# Mutating a minibinder against V-type proton ATPase subunit E

The target is V-type proton ATPase subunit E from Synergistales.

Target sequence: MALADVKLKIEEDAKRQAEEILKKAKAEADDIISKAEEEAQKIQKEWMQRAKEERENVFKRREIVANLDLRKLELAMKRSLIEGVLNEAREKLCQLDSKTHVAFVAKLLKTAVKESESVEGVLYVGEDEKVITNEWIASFNEENGTKLVLAHEHLPHKGGFVLNLGDIDINCSFDMLITNIQDDLELTIAEELFVN

Starting binder: SEIEEADAKDEKQLLKDLEEVIKAADEAAKSGEDEEEANKIDIRTILFQIVYMIARQYRRRLDAIKEKADAGNVEEAMKDLMPRLQ

The predicted pose of the binder on its target:
Amino acid sequence: MALADVKLKIEEDAKRQAEEILKKAKAEADDIISKAEEEAQKIQKEWMQRAKEERENVFKRREIVANLDLRKLELAMKRSLIEGVLNEAREKLCQLDSKTHVAFVAKLLKTAVKESESVEGVLYVGEDEKVITNEWIASFNEENGTKLVLAHEHLPHKGGFVLNLGDIDINCSFDMLITNIQDDLELTIAEELFVN
Amino acid sequence: SEIEEADAKDEKQLLKDLEEVIKAADEAAKSGEDEEEANKIDIRTILFQIVYMIARQYRRRLDAIKEKADAGNVEEAMKDLMPRLQ
Repeated sequence: MALADVKLKIEEDAKRQAEEILKKAKAEADDIISKAEEEAQKIQKEWMQRAKEERENVFKRREIVANLDLRKLELAMKRSLIEGVLNEAREKLCQLDSKTHVAFVAKLLKTAVKESESVEGVLYVGEDEKVITNEWIASFNEENGTKLVLAHEHLPHKGGFVLNLGDIDINCSFDMLITNIQDDLELTIAEELFVN
Repeated sequence: SEIEEADAKDEKQLLKDLEEVIKAADEAAKSGEDEEEANKIDIRTILFQIVYMIARQYRRRLDAIKEKADAGNVEEAMKDLMPRLQ
């Protein structure tokens, strides 16, 4: 066997081993890269899913707040409309024509006198009262057998009267009349305004 | 406008109804019925009739607002109602 043949075999064996080492090193490097890519994709997928869920939660919260704000506006509007009707009703009582006003006040006064069982009393009216005069009271007294007198002093109410009987007062002011049945009036208003 | 004409009709009808209620209570008192109960009914009825008329006036304007809002004219629709709420 020639020395040249032994040298060639040693060189081929070394080359083959080197190729195997490089092949294993490349396989290990490829495996590391592949695992890193899998982990990176997993992380990206998790972050995308979290972002999707957070977006959906933000929209849900905004929708809930918007619906609550709308409900508050609706309730405030309904209350304002009901109060508007009641305020106009108070004003309308004060603006009734003289004939209707006289008849209404006469009924109120007859009721107050009957319930009190008194024939004497002092009637207080507002500054703008033009129907309840001394002449009118005199006629009322004659027709009803009473001895009512009109006070010199005025009260701050705009319509109706207060009847003083000494020990008690009977308040028949228009504001008091509405206040006494306000809950029932509000039901009627809400039914007319908001029910089809 | 149609709304104002309807309001005027309601106000005329209110006055007529109030006169009828007062007349009916006077006739009941003359017949010897319970005057206390008749007078309570008149007072309460009058207040409800006034409130009902005003509520109908508000309802007409609310219905008109809805109709105009459906047509896209929200600013004009609000002009009729806002002064009454102030």

Every structure and every effect on binding described here is computed, and none is measured in an experiment.

## Helix 1 and the start of helix 2

Problem: What does I22->L, on binder helix 1, do to the starting design?

Solution: The variant is predicted to bind better and becomes the reference, the design to beat. Isoleucine rests only on target A103, while leucine also reaches target T100 and K107. Leucine branches farther from the backbone, which may help it meet the long carbon stem of K107.

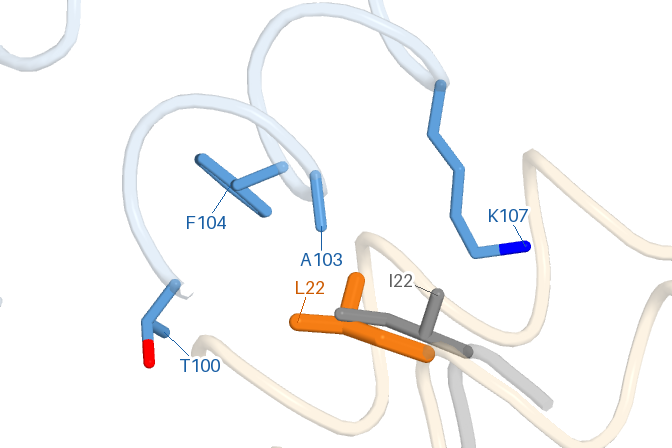
I22->L beside target T100, A103, F104 and K107, with the old side chain gray, the new one orange and the target blue. These views use one predicted model apiece and draw its polar contacts as dashes; the description keeps to bonds found in a majority of the models.

Problem: How does L14->Q, earlier on helix 1, compare?

Solution: It is predicted to be harmful and is dropped. Leucine only grazes target K92, and glutamine makes no lasting contact. So small a loss does not readily explain the result.

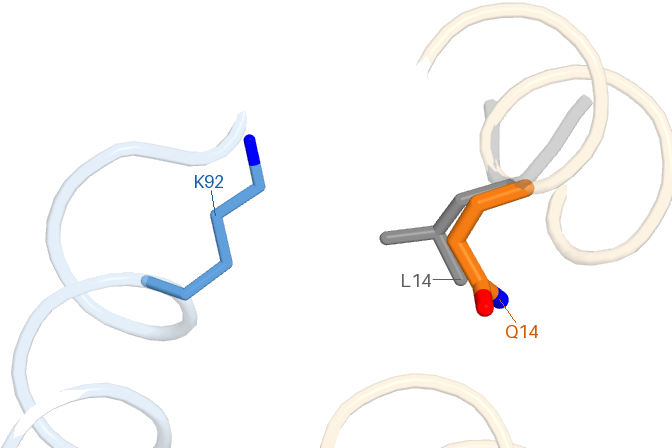
L14->Q with target K92.

Problem: What happens when D42->A removes a charge from helix 2?

Solution: This variant is expected to be a stronger binder and becomes the reference. Aspartate lies against target K107 and forms a salt bridge with it, whereas alanine just brushes it. K107 now pairs with binder D26 instead. That pairing may suit it better, and alanine also generally favors a helix.

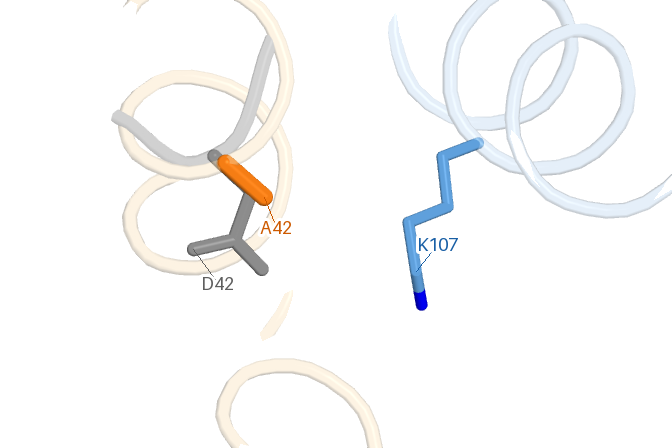
D42->A with target K107.

Problem: What is the effect of L18->Y + L22->K on helix 1?

Solution: The pair is predicted to bind worse, so both leucines stay. Binder Y18 keeps target T100, adds A103 and hydrogen-bonds to the backbone of T100 and F104. Binder K22, however, loses target K107, and the salt bridge from binder E35 to target K110 disappears. A positive charge may be unwelcome near these lysines, though neither mutation is tested alone.

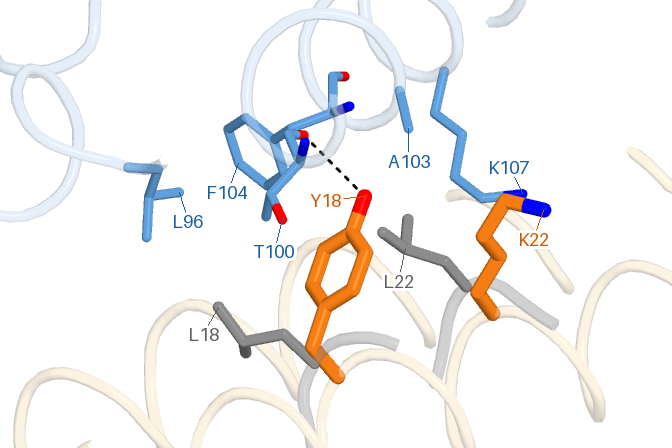
L18->Y + L22->K with target L96, T100, A103, F104 and K107.

## Along helix 2

Problem: How does the design fare with R44->V + R59->I, four turns apart on helix 2?

Solution: It is expected to be a weaker binder, and the reference stands. Valine gives up a salt bridge to target D184. Isoleucine lies against target E192 and L193, but its side chain cannot replace arginine's hydrogen bonds to N196 and the backbone of E192 and V195. Binder F48, A55 and R56 also lose contacts. The missing polar links are a plausible cause.

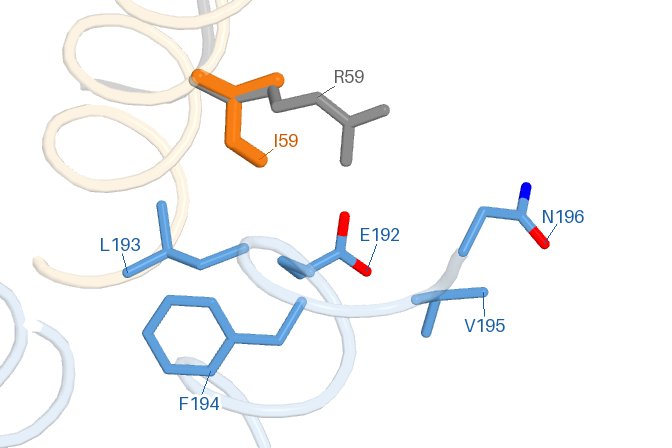
R59->I with target E192, L193, F194, V195 and N196.

Problem: What about I50->Y + I54->N, in the middle of helix 2?

Solution: This variant is predicted to bind far worse and is discarded. The two isoleucines cover target V85, E88, A89, K92 and L93. Binder Y50 trades target A89 for L96, while binder N54 leaves target V85 and hydrogen-bonds to K92. A bulky ring and a polar amide together probably fit this largely nonpolar surface poorly, but their shares cannot be separated.

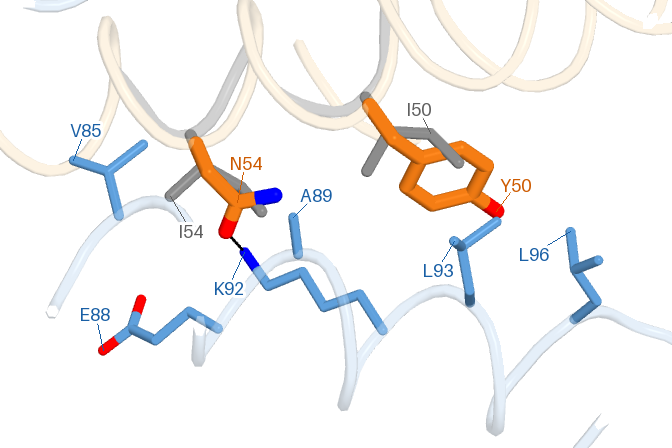
I50->Y + I54->N with target V85, E88, A89, K92, L93 and L96.

Problem: Does R56->H, farther along helix 2, change the prediction?

Solution: It is predicted to be harmless but brings no gain, so R56 stays. Arginine leans on target E192, and histidine hydrogen-bonds to the same residue, apparently an even exchange.

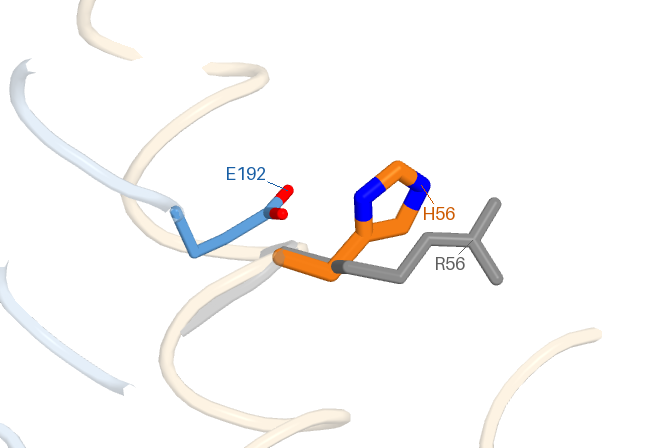
R56->H with target E192.

## Helix 1 near target D97

Problem: What does L15->Q do on helix 1?

Solution: The variant is predicted to bind about as well as the reference, which is retained. Leucine skims target D97, whereas glutamine hydrogen-bonds to D97 and T100. Binder E19 also ends up near the like-charged D97, which may offset the new bonds.

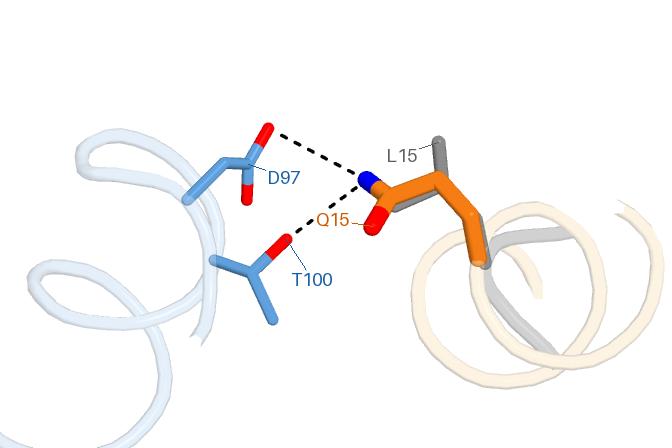
L15->Q with target D97 and T100.

Problem: And L15->I, at the same position?

Solution: Predicted binding is essentially unchanged, and the mutation is set aside. Isoleucine loses the faint contact with target D97, suggesting that it contributes little.

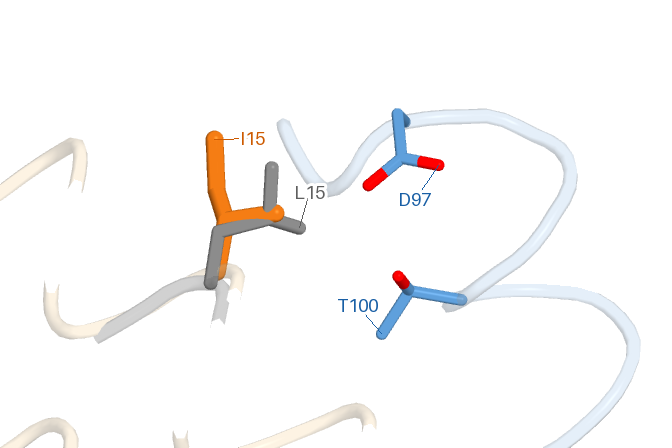
L15->I with target D97 and T100.

## Helix 2 and its flanks

Problem: How does K40->Q + Y58->L, both on helix 2, compare?

Solution: The pair is predicted to be neutral and is not kept. Glutamine still meets target T111 but loses the salt bridge to E115. Leucine gives up tyrosine's hydrogen bonds to target E88 and the G84 backbone, keeping L81 and adding L193. That nonpolar contact may compensate, as may binder E36 no longer sitting near the like-charged target E115.

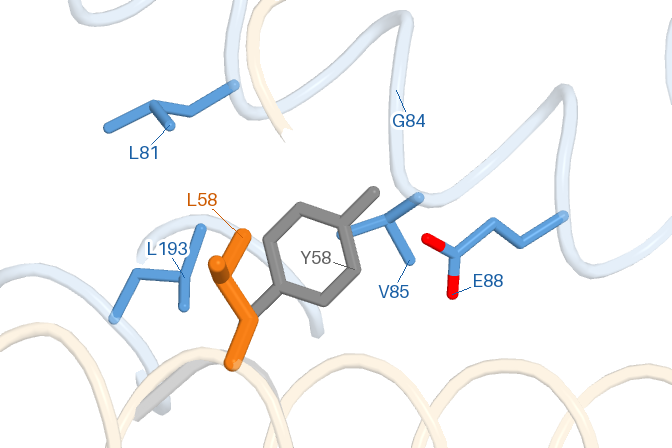
Y58->L with target L81, G84, V85, E88 and L193.

Problem: What does R44->Q do on its own in helix 2?

Solution: It is predicted to be harmless, and the reference stays. The salt bridge to target D184 goes, leaving a glancing contact with I181. The bridge therefore seems dispensable, which points toward R59->I in the earlier pair, although valine at binder position 44 could carry its own cost.

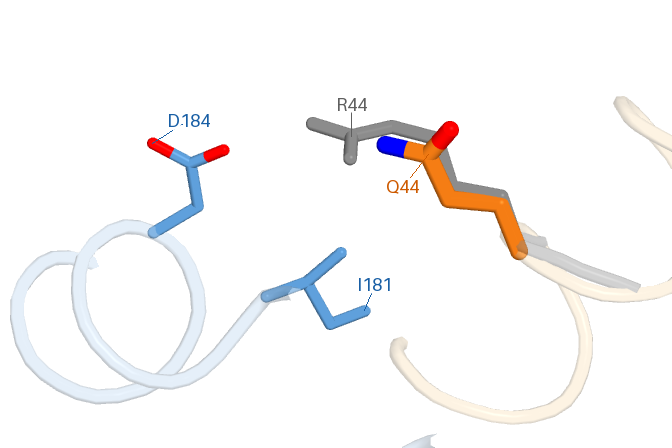
R44->Q with target I181 and D184.

Problem: How does the center of helix 2 respond to L47->I?

Solution: The variant is expected to bind about equally well, so leucine remains. Both isomers touch target L177 and I181, and isoleucine exchanges L93 for F104 and L185. This hydrophobic patch appears to accept either shape.

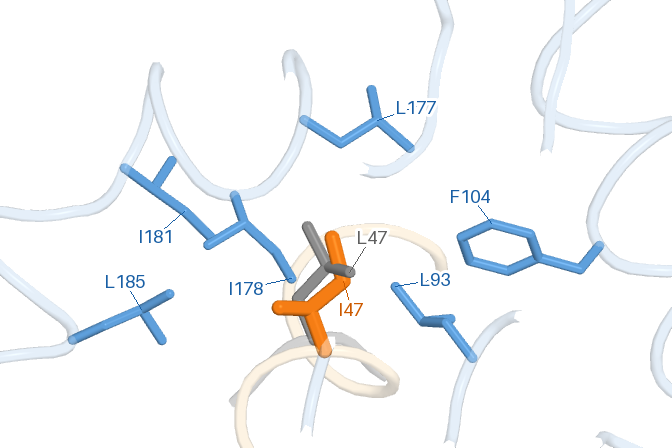
L47->I with target L93, F104, L177, I178, I181 and L185.

Problem: What follows from E11->D + Y52->K, on helices 1 and 2 respectively?

Solution: Predicted binding holds level, and neither mutation is adopted. The shorter aspartate preserves the salt bridge to target K92. Lysine rests on target T188 where tyrosine rests on E192, so one contact seems to stand in for another.

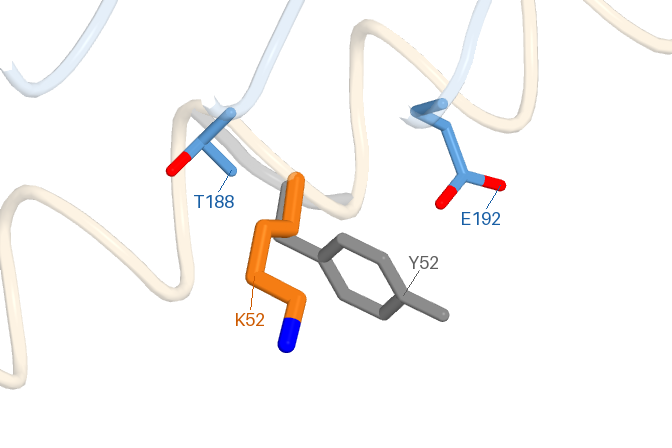
Y52->K with target T188 and E192.

Problem: What if I54->Y puts an aromatic ring midway along helix 2?

Solution: This is predicted to be harmless, with the reference unchanged. Tyrosine keeps target E88 and A89 and swaps V85 for K92. Asparagine makes the same swap in I50->Y + I54->N, so losing V85 is unlikely to explain that large drop by itself. Asparagine's small polar side chain, the ring at binder position 50, or both are likelier causes.

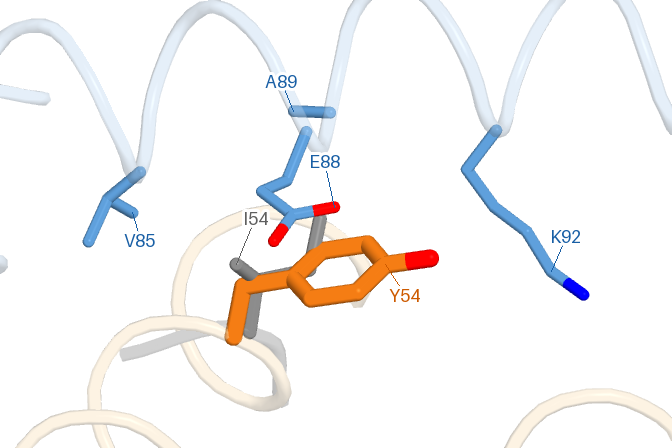
I54->Y with target V85, E88, A89 and K92.

Problem: Does E67->A, late in helix 2, make a difference?

Solution: It is predicted to be neutral and is left out. Neither side chain holds a contact with the target, which fits the result.

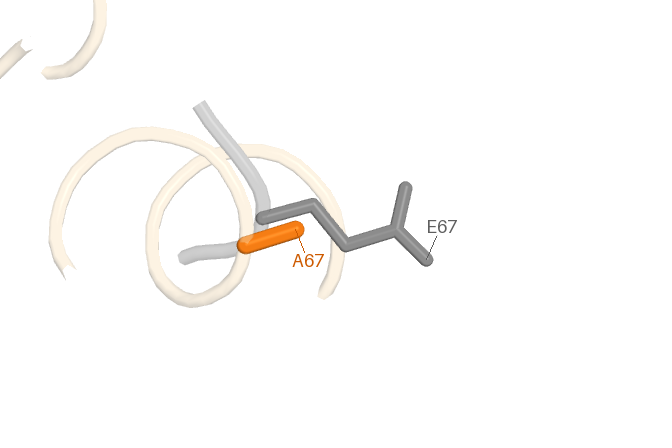
E67->A, with no target residue near enough to draw.

## The binder's C-terminal region and helices 1 and 2

Problem: How does L15->Q + R84->M, on helices 1 and 3, fare?

Solution: The pair is predicted to be helpful and becomes the reference. Glutamine again hydrogen-bonds to target D97 and T100. Binder R84 has no stable partner in the preceding reference, whereas methionine settles its flexible nonpolar chain on target L81. Since L15->Q alone is neutral, the gain probably comes from methionine, by itself or together with glutamine.

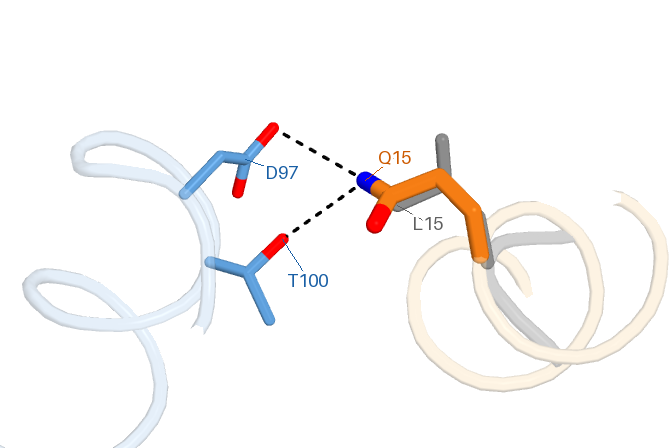
L15->Q beside target D97 and T100.

Problem: What about F48->D + L85->M, in helix 2 and the terminal loop?

Solution: The variant is expected to bind much like the reference and is not carried forward. Phenylalanine spans target I181, D184, L185 and T188, while aspartate hardly reaches L185. Methionine keeps target M77 and L81 and adds S80, and binder R44 and Q86 pick up target I181 and E83, respectively. These gains may mask the loss of the ring.

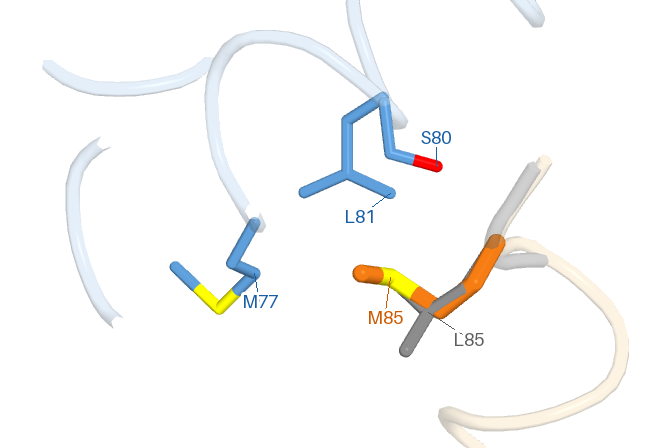
L85->M with target M77, S80 and L81.

Problem: What is the effect of L22->D + K40->R, on helices 1 and 2?

Solution: The pair is predicted to be harmless, leaving the reference in place. Aspartate replaces leucine's packing with a salt bridge to target K107. Arginine keeps target T111 but loses the bridge to E115, while binder E19 and E36 no longer sit near like charges. Leucine and aspartate at binder position 22 both engage K107, unlike isoleucine and lysine, so reaching it may matter more than being hydrophobic.

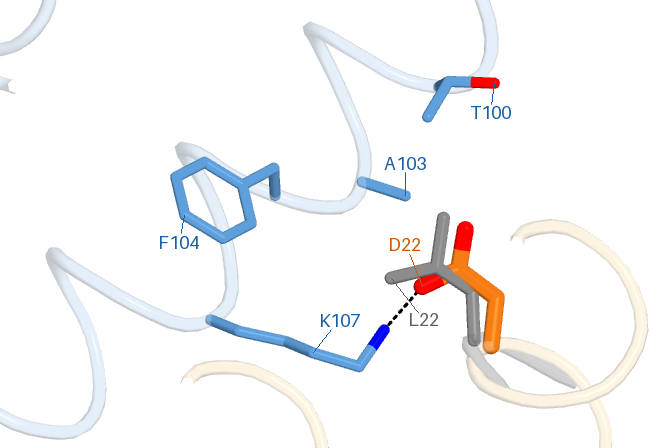
L22->D with target T100, A103, F104 and K107.

## The whole interface

The best design carries L15->Q + I22->L + D42->A + R84->M and is predicted to bind far better than the start.

Final binder: SEIEEADAKDEKQLQKDLEEVLKAADEAAKSGEDEEEANKIAIRTILFQIVYMIARQYRRRLDAIKEKADAGNVEEAMKDLMPMLQ

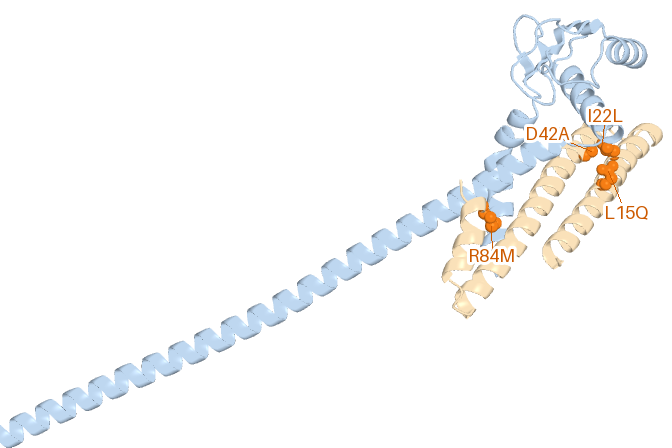
The final complex, with the target pale blue, the binder pale orange and side chains that differ from the start as orange spheres.

The predictions favor a binder that lays a hydrophobic helix face along this target. Binder I43, I46, L47, I50, V51 and I54 cover a surface that includes target A89, L93, F104, L108, I181 and L185. Isoleucine is tolerated at binder position 47 and tyrosine at 54. Farther along, the models appear to prefer binder R59, which hydrogen-bonds to the target's C-terminal residues.

Around that core, they favor a side chain at binder position 22 that reaches target K107, alanine over aspartate at 42, and methionine at 84 against target L81, tested only alongside binder Q15. Binder positions 15, 44, 56 and 67 each accept a substitution with little predicted effect.

The change to avoid most is I50->Y + I54->N. The predictions also disfavor L14->Q, L18->Y + L22->K and R44->V + R59->I. Extra hydrogen bonds alone are a poor guide, since several variants gain them without any predicted improvement in binding.